Biochemist: The target is an acyl carrier protein from Hyphomicrobiales.

Target sequence: MNFADYLEQVCAAIAVLWPTRRGVTPERFICFGADSLGVDGDDAVDLLMHLRKRFGTSFEQFPYDRYFGPEAGPPLGFLWKWLTGRPLEKLTVRDLARYMWNERQSLGH

Starting 63-residue minibinder: SPDMDLSPPIATLRRMIRRQAARLARSPPAFARAKYDQLRRMLPKLEALRREQDRARGRGPGR

Predicted starting complex, target first:
Amino acid sequence: MNFADYLEQVCAAIAVLWPTRRGVTPERFICFGADSLGVDGDDAVDLLMHLRKRFGTSFEQFPYDRYFGPEAGPPLGFLWKWLTGRPLEKLTVRDLARYMWNERQSLGH
Amino acid sequence: SPDMDLSPPIATLRRMIRRQAARLARSPPAFARAKYDQLRRMLPKLEALRREQDRARGRGPGR
């Protein structure tokens, strides 16, 4: 199995989790970014739990705080950004699949 | 600084902390703990901000 096939499987798994979110493509941002999937807060935890269960990825070294905040919706999302002054980093579906692939390869798969 | 009533978002945050703590009771992955730690760091910051707002608005008994 190559990365392109793995990426397709990751896209499909994300789409299954939220069937009302259409167009899960490698270029889409997960949380922060233009036209993102809007995945943050509890949804972000649910996503990583789902991918952990489906693909076996531990996410032990995943830099969660870099990409996700405590809550997506106002006013807590706004208050978090105001209090920390630190913007979230962008993460695409491809970036997430690349992290998962690299973790898989480092474990000798 | 925000010019809003902070009591409702503080109450919401406390409920979120309780929910996430219950989730953690079963030895969850590191990212679930990271979210809990984010929530726990946010609470004292909001409470301090609310105290500062109350002081600035003169919300205390006399004076």
């Amino acid at each position: 199995m190559n990365f392109a096939d793995y990426l397709e499987q990751v896209c499909a798994a994300i789409a299954v989790l939220w069937p009302t979110r259409r167009g899960v493509t490698p270029e889409r941002f997960i949380c922060f970014g233009a036209d993102s999937l809007g995945v943050d807060g509890d949804d972000a935890v649910d996503l990583l739990m789902h991918l952990r269960k489906r693909f076996g990825t531990s996410f032990e070294q995943f830099p969660y705080d870099r990409y996700f905040g405590p809550e997506a919706g106002p006013p807590l999302g706004f208050l978090w950004k105001w209090l920390t002054g630190r913007p979230l980093e962008k993460l695409t579906v491809r970036d997430l699949a690349r992290y998962m692939w690299n973790e898989r390869q480092s474990l000798g798969h | 600084s925000p010019d809003m009533d902070l009591s409702p978002p503080i109450a919401t945050l406390r409920r979120m902390i309780r929910r996430q703590a219950a989730r953690l009771a079963r030895s969850p992955p590191a990212f679930a703990r990271a979210k809990y730690d984010q929530l726990r760091r946010m609470l004292p910051k909001l409470e301090a901000l609310r105290r500062e707002q109350d002081r600035a608005r003169g919300r205390g008994p006399g004076r």

Where does the binder sit?

Structural biologist: Its two helices and N-terminal tail cover a largely helical surface, from the target's acidic D42 and D46, past Y64 and the P70 loop, to a hydrophobic stretch between P75 and L83. All structures and outcomes here are computed, not measured. Each trial mutates the parent, the best binder so far.

Biochemist: Explain what Q38S with L39V does to binding.

Structural biologist: It is predicted to impair binding. In the binder's second helix, Q38 hydrogen-bonds to target D65 and the F68 backbone, while L39 rests on target P70. Shortening both may remove support, but the variant cannot be placed reliably.

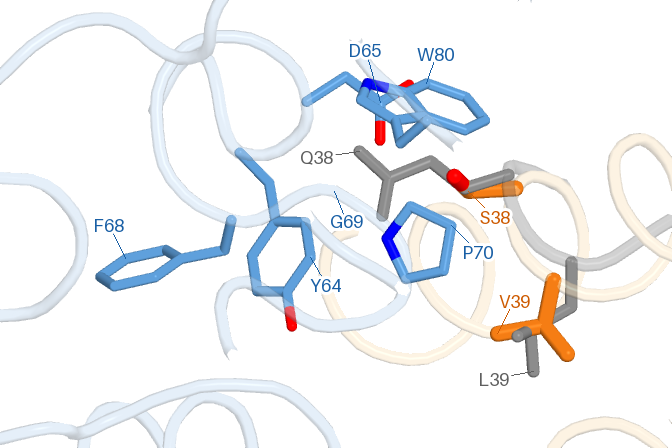
Q38S and L39V near target Y64, D65 and P70, with old side chains gray, new ones orange and target residues blue. These views use one predicted model apiece and draw its polar contacts as dashes; the description keeps to bonds found in a majority of the models.

Biochemist: True or false: P9I with L39W strengthens binding.

Structural biologist: False; predicted binding gets much weaker. P9, in the binder's first helix, nestles against target P75, L76 and L79. Both replacements add bulk, though without a trustworthy pose I cannot single out either.

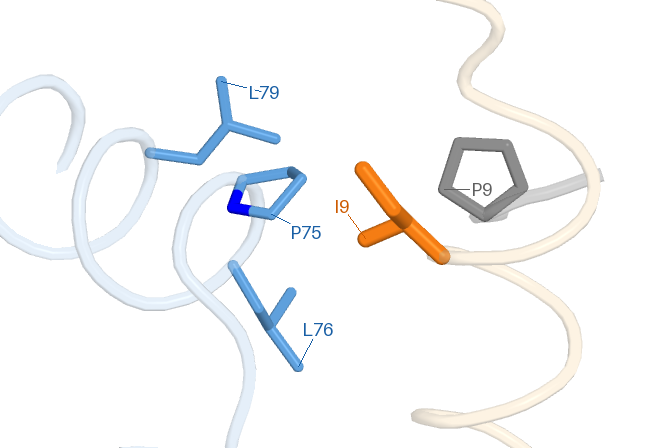
P9I beside target P75, L76 and L79.

Biochemist: Does K35R with L39I improve binding?

Structural biologist: No, it makes modelled binding far worse. Binder K35 forms a salt bridge with target D42 and hydrogen-bonds to the P70 backbone. The mutations preserve charge and hydrophobicity, so shape may matter, but the new arrangement is uncertain.

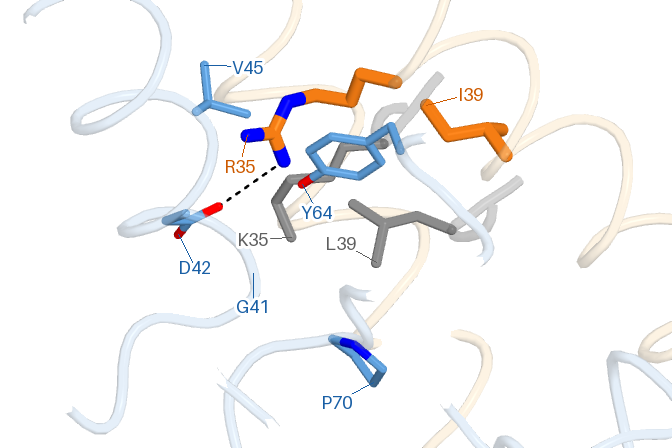
K35R and L39I with target D42, V45, Y64 and P70.

Biochemist: What do R41E and M42F do together?

Structural biologist: They greatly enhance predicted binding, and this becomes the parent. Binder position 41 trades a salt bridge with target D65 for one with R86, and now lies against W80. F42 keeps methionine's contacts with target L76, L79 and W80, exchanging L83 for P70. A rigid ring plausibly fills this hydrophobic patch better, although the two mutations share the credit.

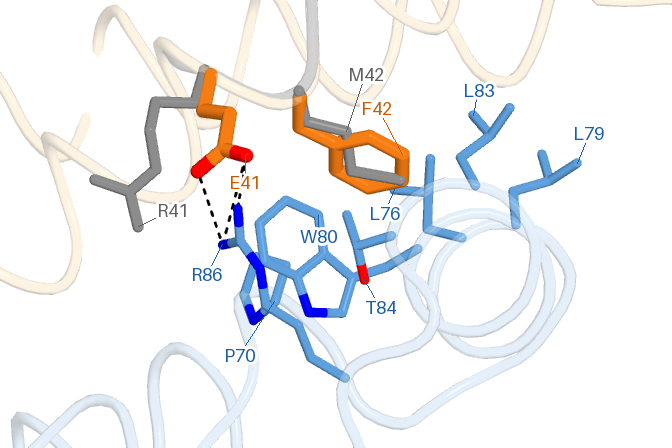
R41E and M42F among target P70, L76, L79, W80 and R86.

Biochemist: True or false: P9V strengthens binding.

Structural biologist: False; binding is expected to weaken. Valine keeps target P75 and L76 but loses L79, and binder P2, L6 and T12 also lose contacts. Proline's compact ring may help seat this end of the binder.

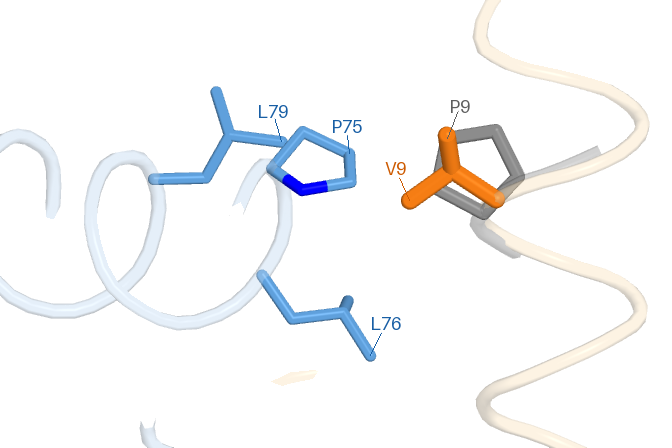
P9V against target P75, L76 and L79.

Biochemist: Does P2H with F31L improve binding?

Structural biologist: No, the prediction is far worse. In the binder's tail, H2 gives up proline's contact with target W82. In the second helix, F31 spans target V45, L48, M49, F59 and Y64, whereas leucine reaches only L48 and M49, probably underfilling the pocket.

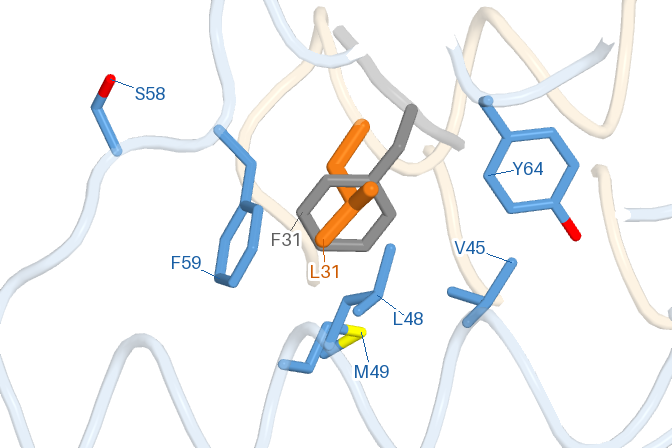
F31L with target V45, L48, M49, F59 and Y64.

Biochemist: Explain the effect of E41Y.

Structural biologist: It impairs computed binding. Tyrosine still lies against target W80 but forfeits the R86 salt bridge, suggesting that the negative charge is useful.

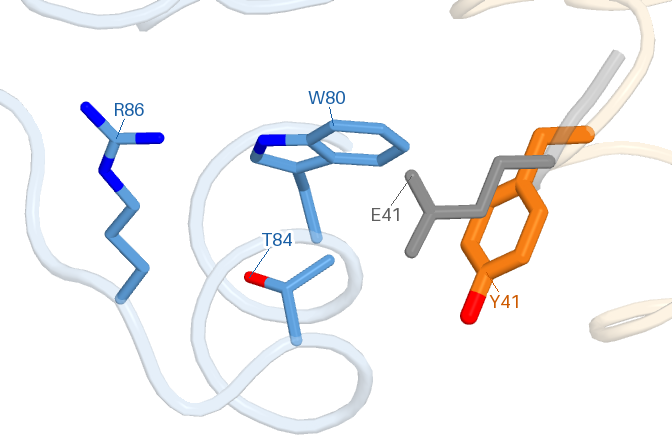
E41Y near target W80, T84 and R86.

Biochemist: True or false: Q38W with L46W strengthens binding.

Structural biologist: False; predicted binding drops sharply. Binder Q38 fits against the target's P70 loop, and L46, two turns along, against target L79 and L83. Two tryptophans may crowd the interface, though no dependable pose emerges to show it.

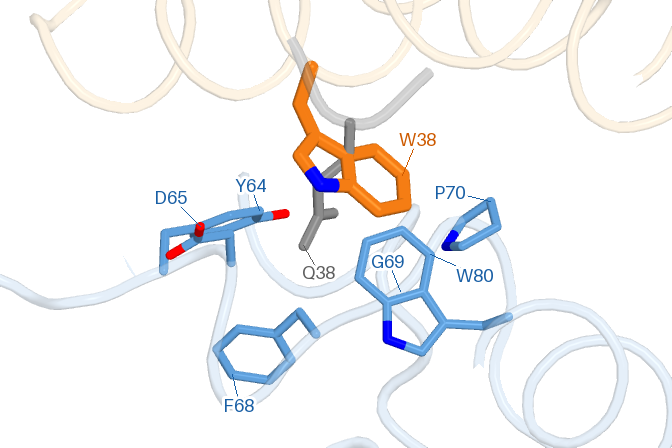
Q38W beside target Y64, D65, P70 and W80.

Biochemist: Does L46V improve binding?

Structural biologist: No, it is predicted to make binding worse. Valine loses target L79 and only grazes L83, so leucine's extra reach seems to count.

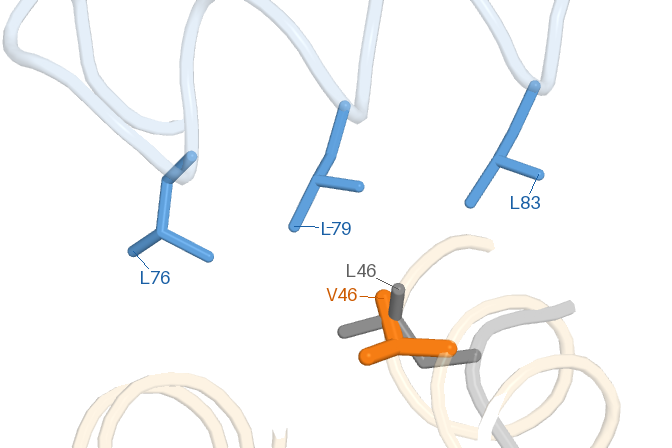
L46V with target L76, L79 and L83.

Biochemist: What do S1W and L39I do?

Structural biologist: They severely impair modelled binding. Binder S1 has no lasting contact, while tryptophan reaches target F78, L79 and W82. However, I39 scarcely meets target P70, and binder P2, L6 and P9 each lose a contact. The added packing apparently cannot offset those losses.

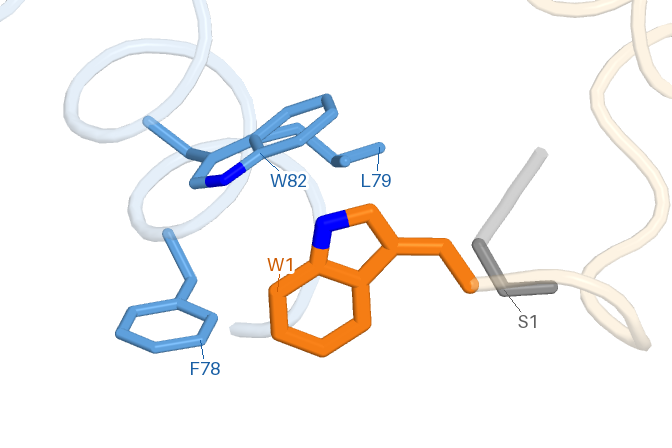
S1W beside target F78, L79 and W82.

Biochemist: True or false: L39F with K45V strengthens binding.

Structural biologist: False; predicted binding gets far weaker. The parent sets L39 against target P70 and K45 against target T84, but the variant's position is unresolved. Every L39 replacement so far fares poorly, though always alongside another mutation.

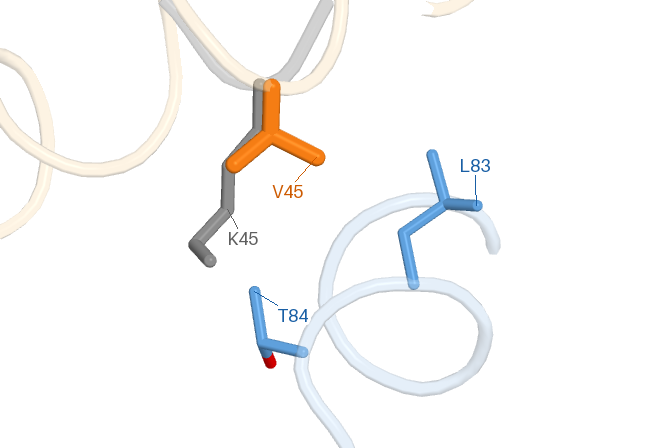
K45V near target L83 and T84.

Biochemist: Does E41Q with F42V improve binding?

Structural biologist: No, computed binding is much worse. Neutral glutamine loses the salt bridge to target R86, and valine retains only W80 from phenylalanine's patch. Both charge pairing and hydrophobic filling probably suffer.

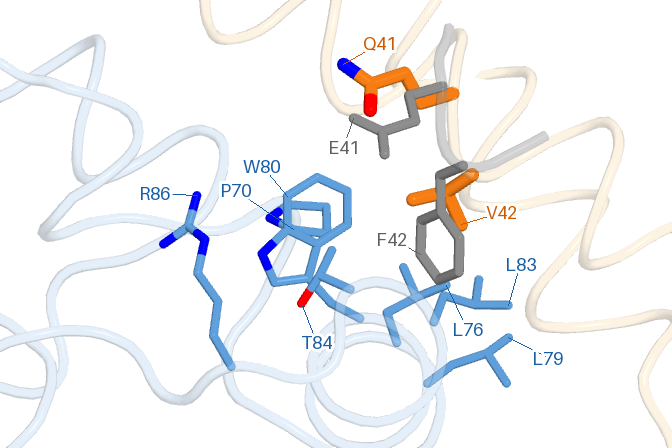
E41Q and F42V among target P70, L76, L79, W80 and R86.

Biochemist: Explain what F42Y with K45F does.

Structural biologist: It greatly impairs predicted binding. Y42 keeps the ring's contacts and adds a hydrogen bond to the target's L76 backbone, while position 45 switches from target T84 to W82 and L83. Those local contacts don't explain the decline, but binder P2, L6 and P9 lose packing, perhaps because the added bulk displaces them.

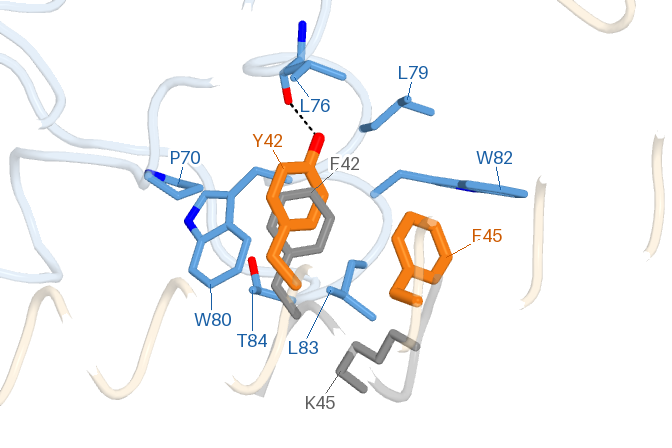
F42Y and K45F with target L76, W80, W82, L83 and T84.

Biochemist: True or false: P9T with R23K strengthens binding.

Structural biologist: False; binding is expected to fall. Threonine keeps only target L76 from proline's contacts. Later in the binder's first helix, R23 touches target V45 and forms a salt bridge with D46, whereas the shorter lysine merely brushes D42 and D46. Either loss could contribute.

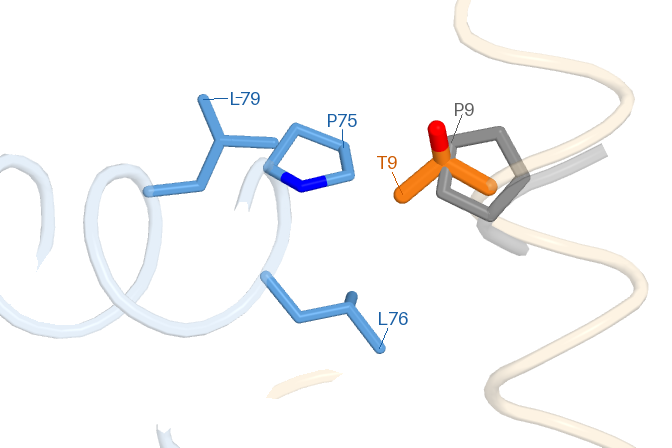
P9T beside target P75, L76 and L79.

Biochemist: Does F31R improve binding?

Structural biologist: No, the prediction is much worse, with no reliable placement. The likely cost is putting a charge where phenylalanine fills the hydrophobic pocket around target L48, F59 and Y64.

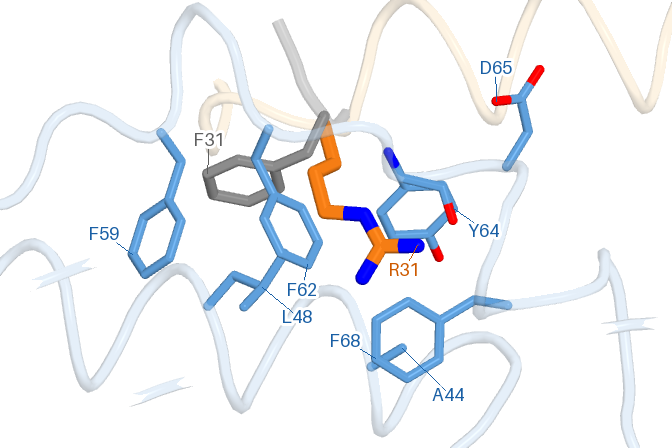
F31R laid onto the earlier design's pose, near target L48, F59 and Y64.

Biochemist: What does S1P do?

Structural biologist: It enhances predicted binding and joins the parent. Unlike serine, proline settles on target W82, and binder F42 gains a contact with target L83. A small, rigid ring may lie against tryptophan without disturbing its neighbours.

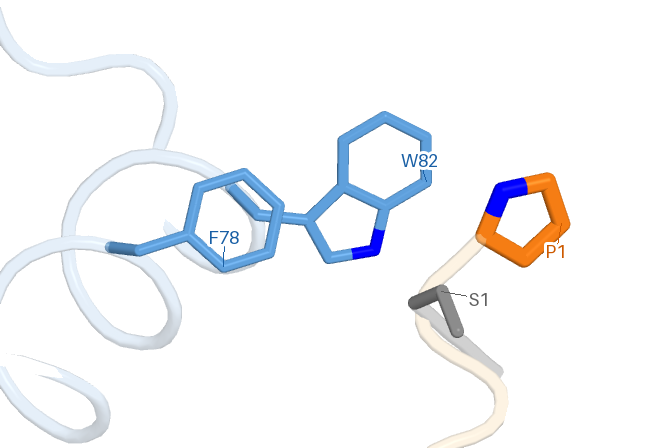
S1P with target F78 and W82.

Biochemist: True or false: T12I with E41F strengthens binding.

Structural biologist: False; modelled binding gets weaker. In the binder's first helix, I12 touches target L76 just as threonine does. F41 keeps target W80 and adds L83 but loses the R86 salt bridge, which again seems more valuable than an aromatic ring.

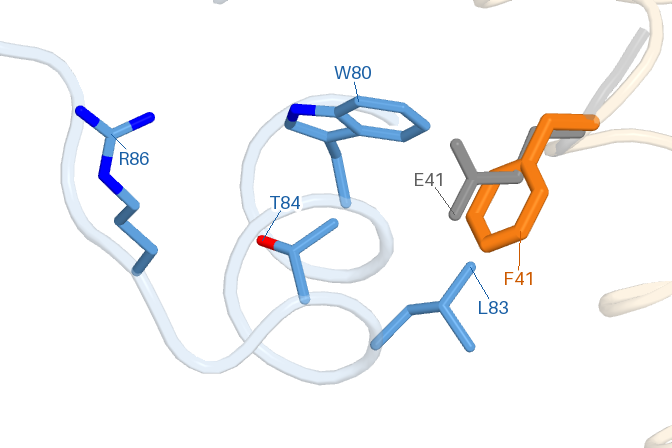
E41F near target W80, L83, T84 and R86.

Biochemist: Does R23Q with E41A improve binding?

Structural biologist: No, it makes predicted binding worse. Neither new side chain stays in touch with the target, so the salt bridges to its D46 and R86 both disappear, plausibly explaining the decline.

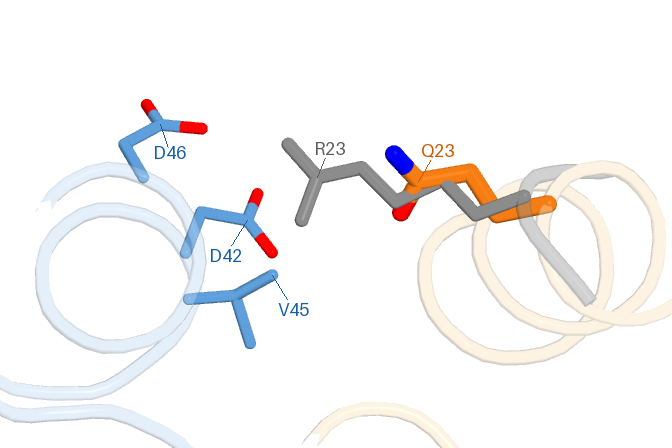
R23Q near target D42, V45 and D46.

Biochemist: Explain what P29T with Q38L does.

Structural biologist: It enhances predicted binding, and both mutations are kept. In the loop between the binder's helices, T29 touches target M49 and R52 just as proline does. L38 sacrifices glutamine's hydrogen bonds to target D65 and the F68 backbone, but fits against Y64, D65, G69, P70 and W80. A medium-sized hydrophobic side chain may suit these rings, though neither mutation is assessed alone.

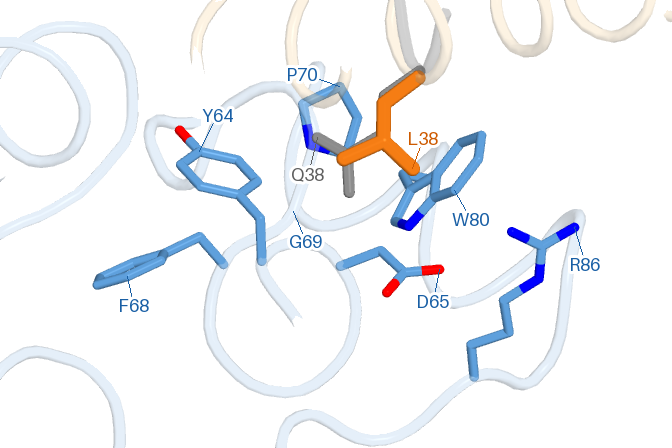
Q38L among target Y64, D65, G69, P70 and W80.

Biochemist: Which design is best overall?

Structural biologist: The one carrying S1P, P29T, Q38L, R41E and M42F. Its interface is modelled with confidence, and its predicted binding is far better than the starting binder's.

Final sequence: PPDMDLSPPIATLRRMIRRQAARLARSPTAFARAKYDLLREFLPKLEALRREQDRARGRGPGR

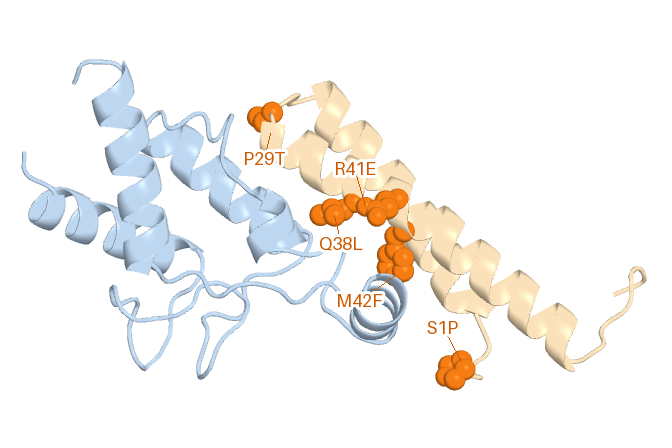
The final complex, with the target pale blue, the binder pale orange and side chains that differ from the start as orange spheres.

Biochemist: So what does this target want from a binder?

Structural biologist: The predictions favor phenylalanine at two binder positions: 31, in the pocket by target L48 and F59, and 42, against target L76, L79 and W80. Around them they favor leucine at 38, 39 and 46, and proline at 1, 2 and 9. Charges should complement the target, with binder E41 facing R86, and binder R19, R23 and K35 facing the D42 and D46 patch. The evidence for 2, 23, 35, 38, 39 and 42 comes only from paired mutations, and R19 is never varied.

The predictions argue against shrinking the hydrophobic anchors, putting a charge at 31, neutralizing 41, or adding bulk that gains local contacts while loosening the binder's N-terminal end.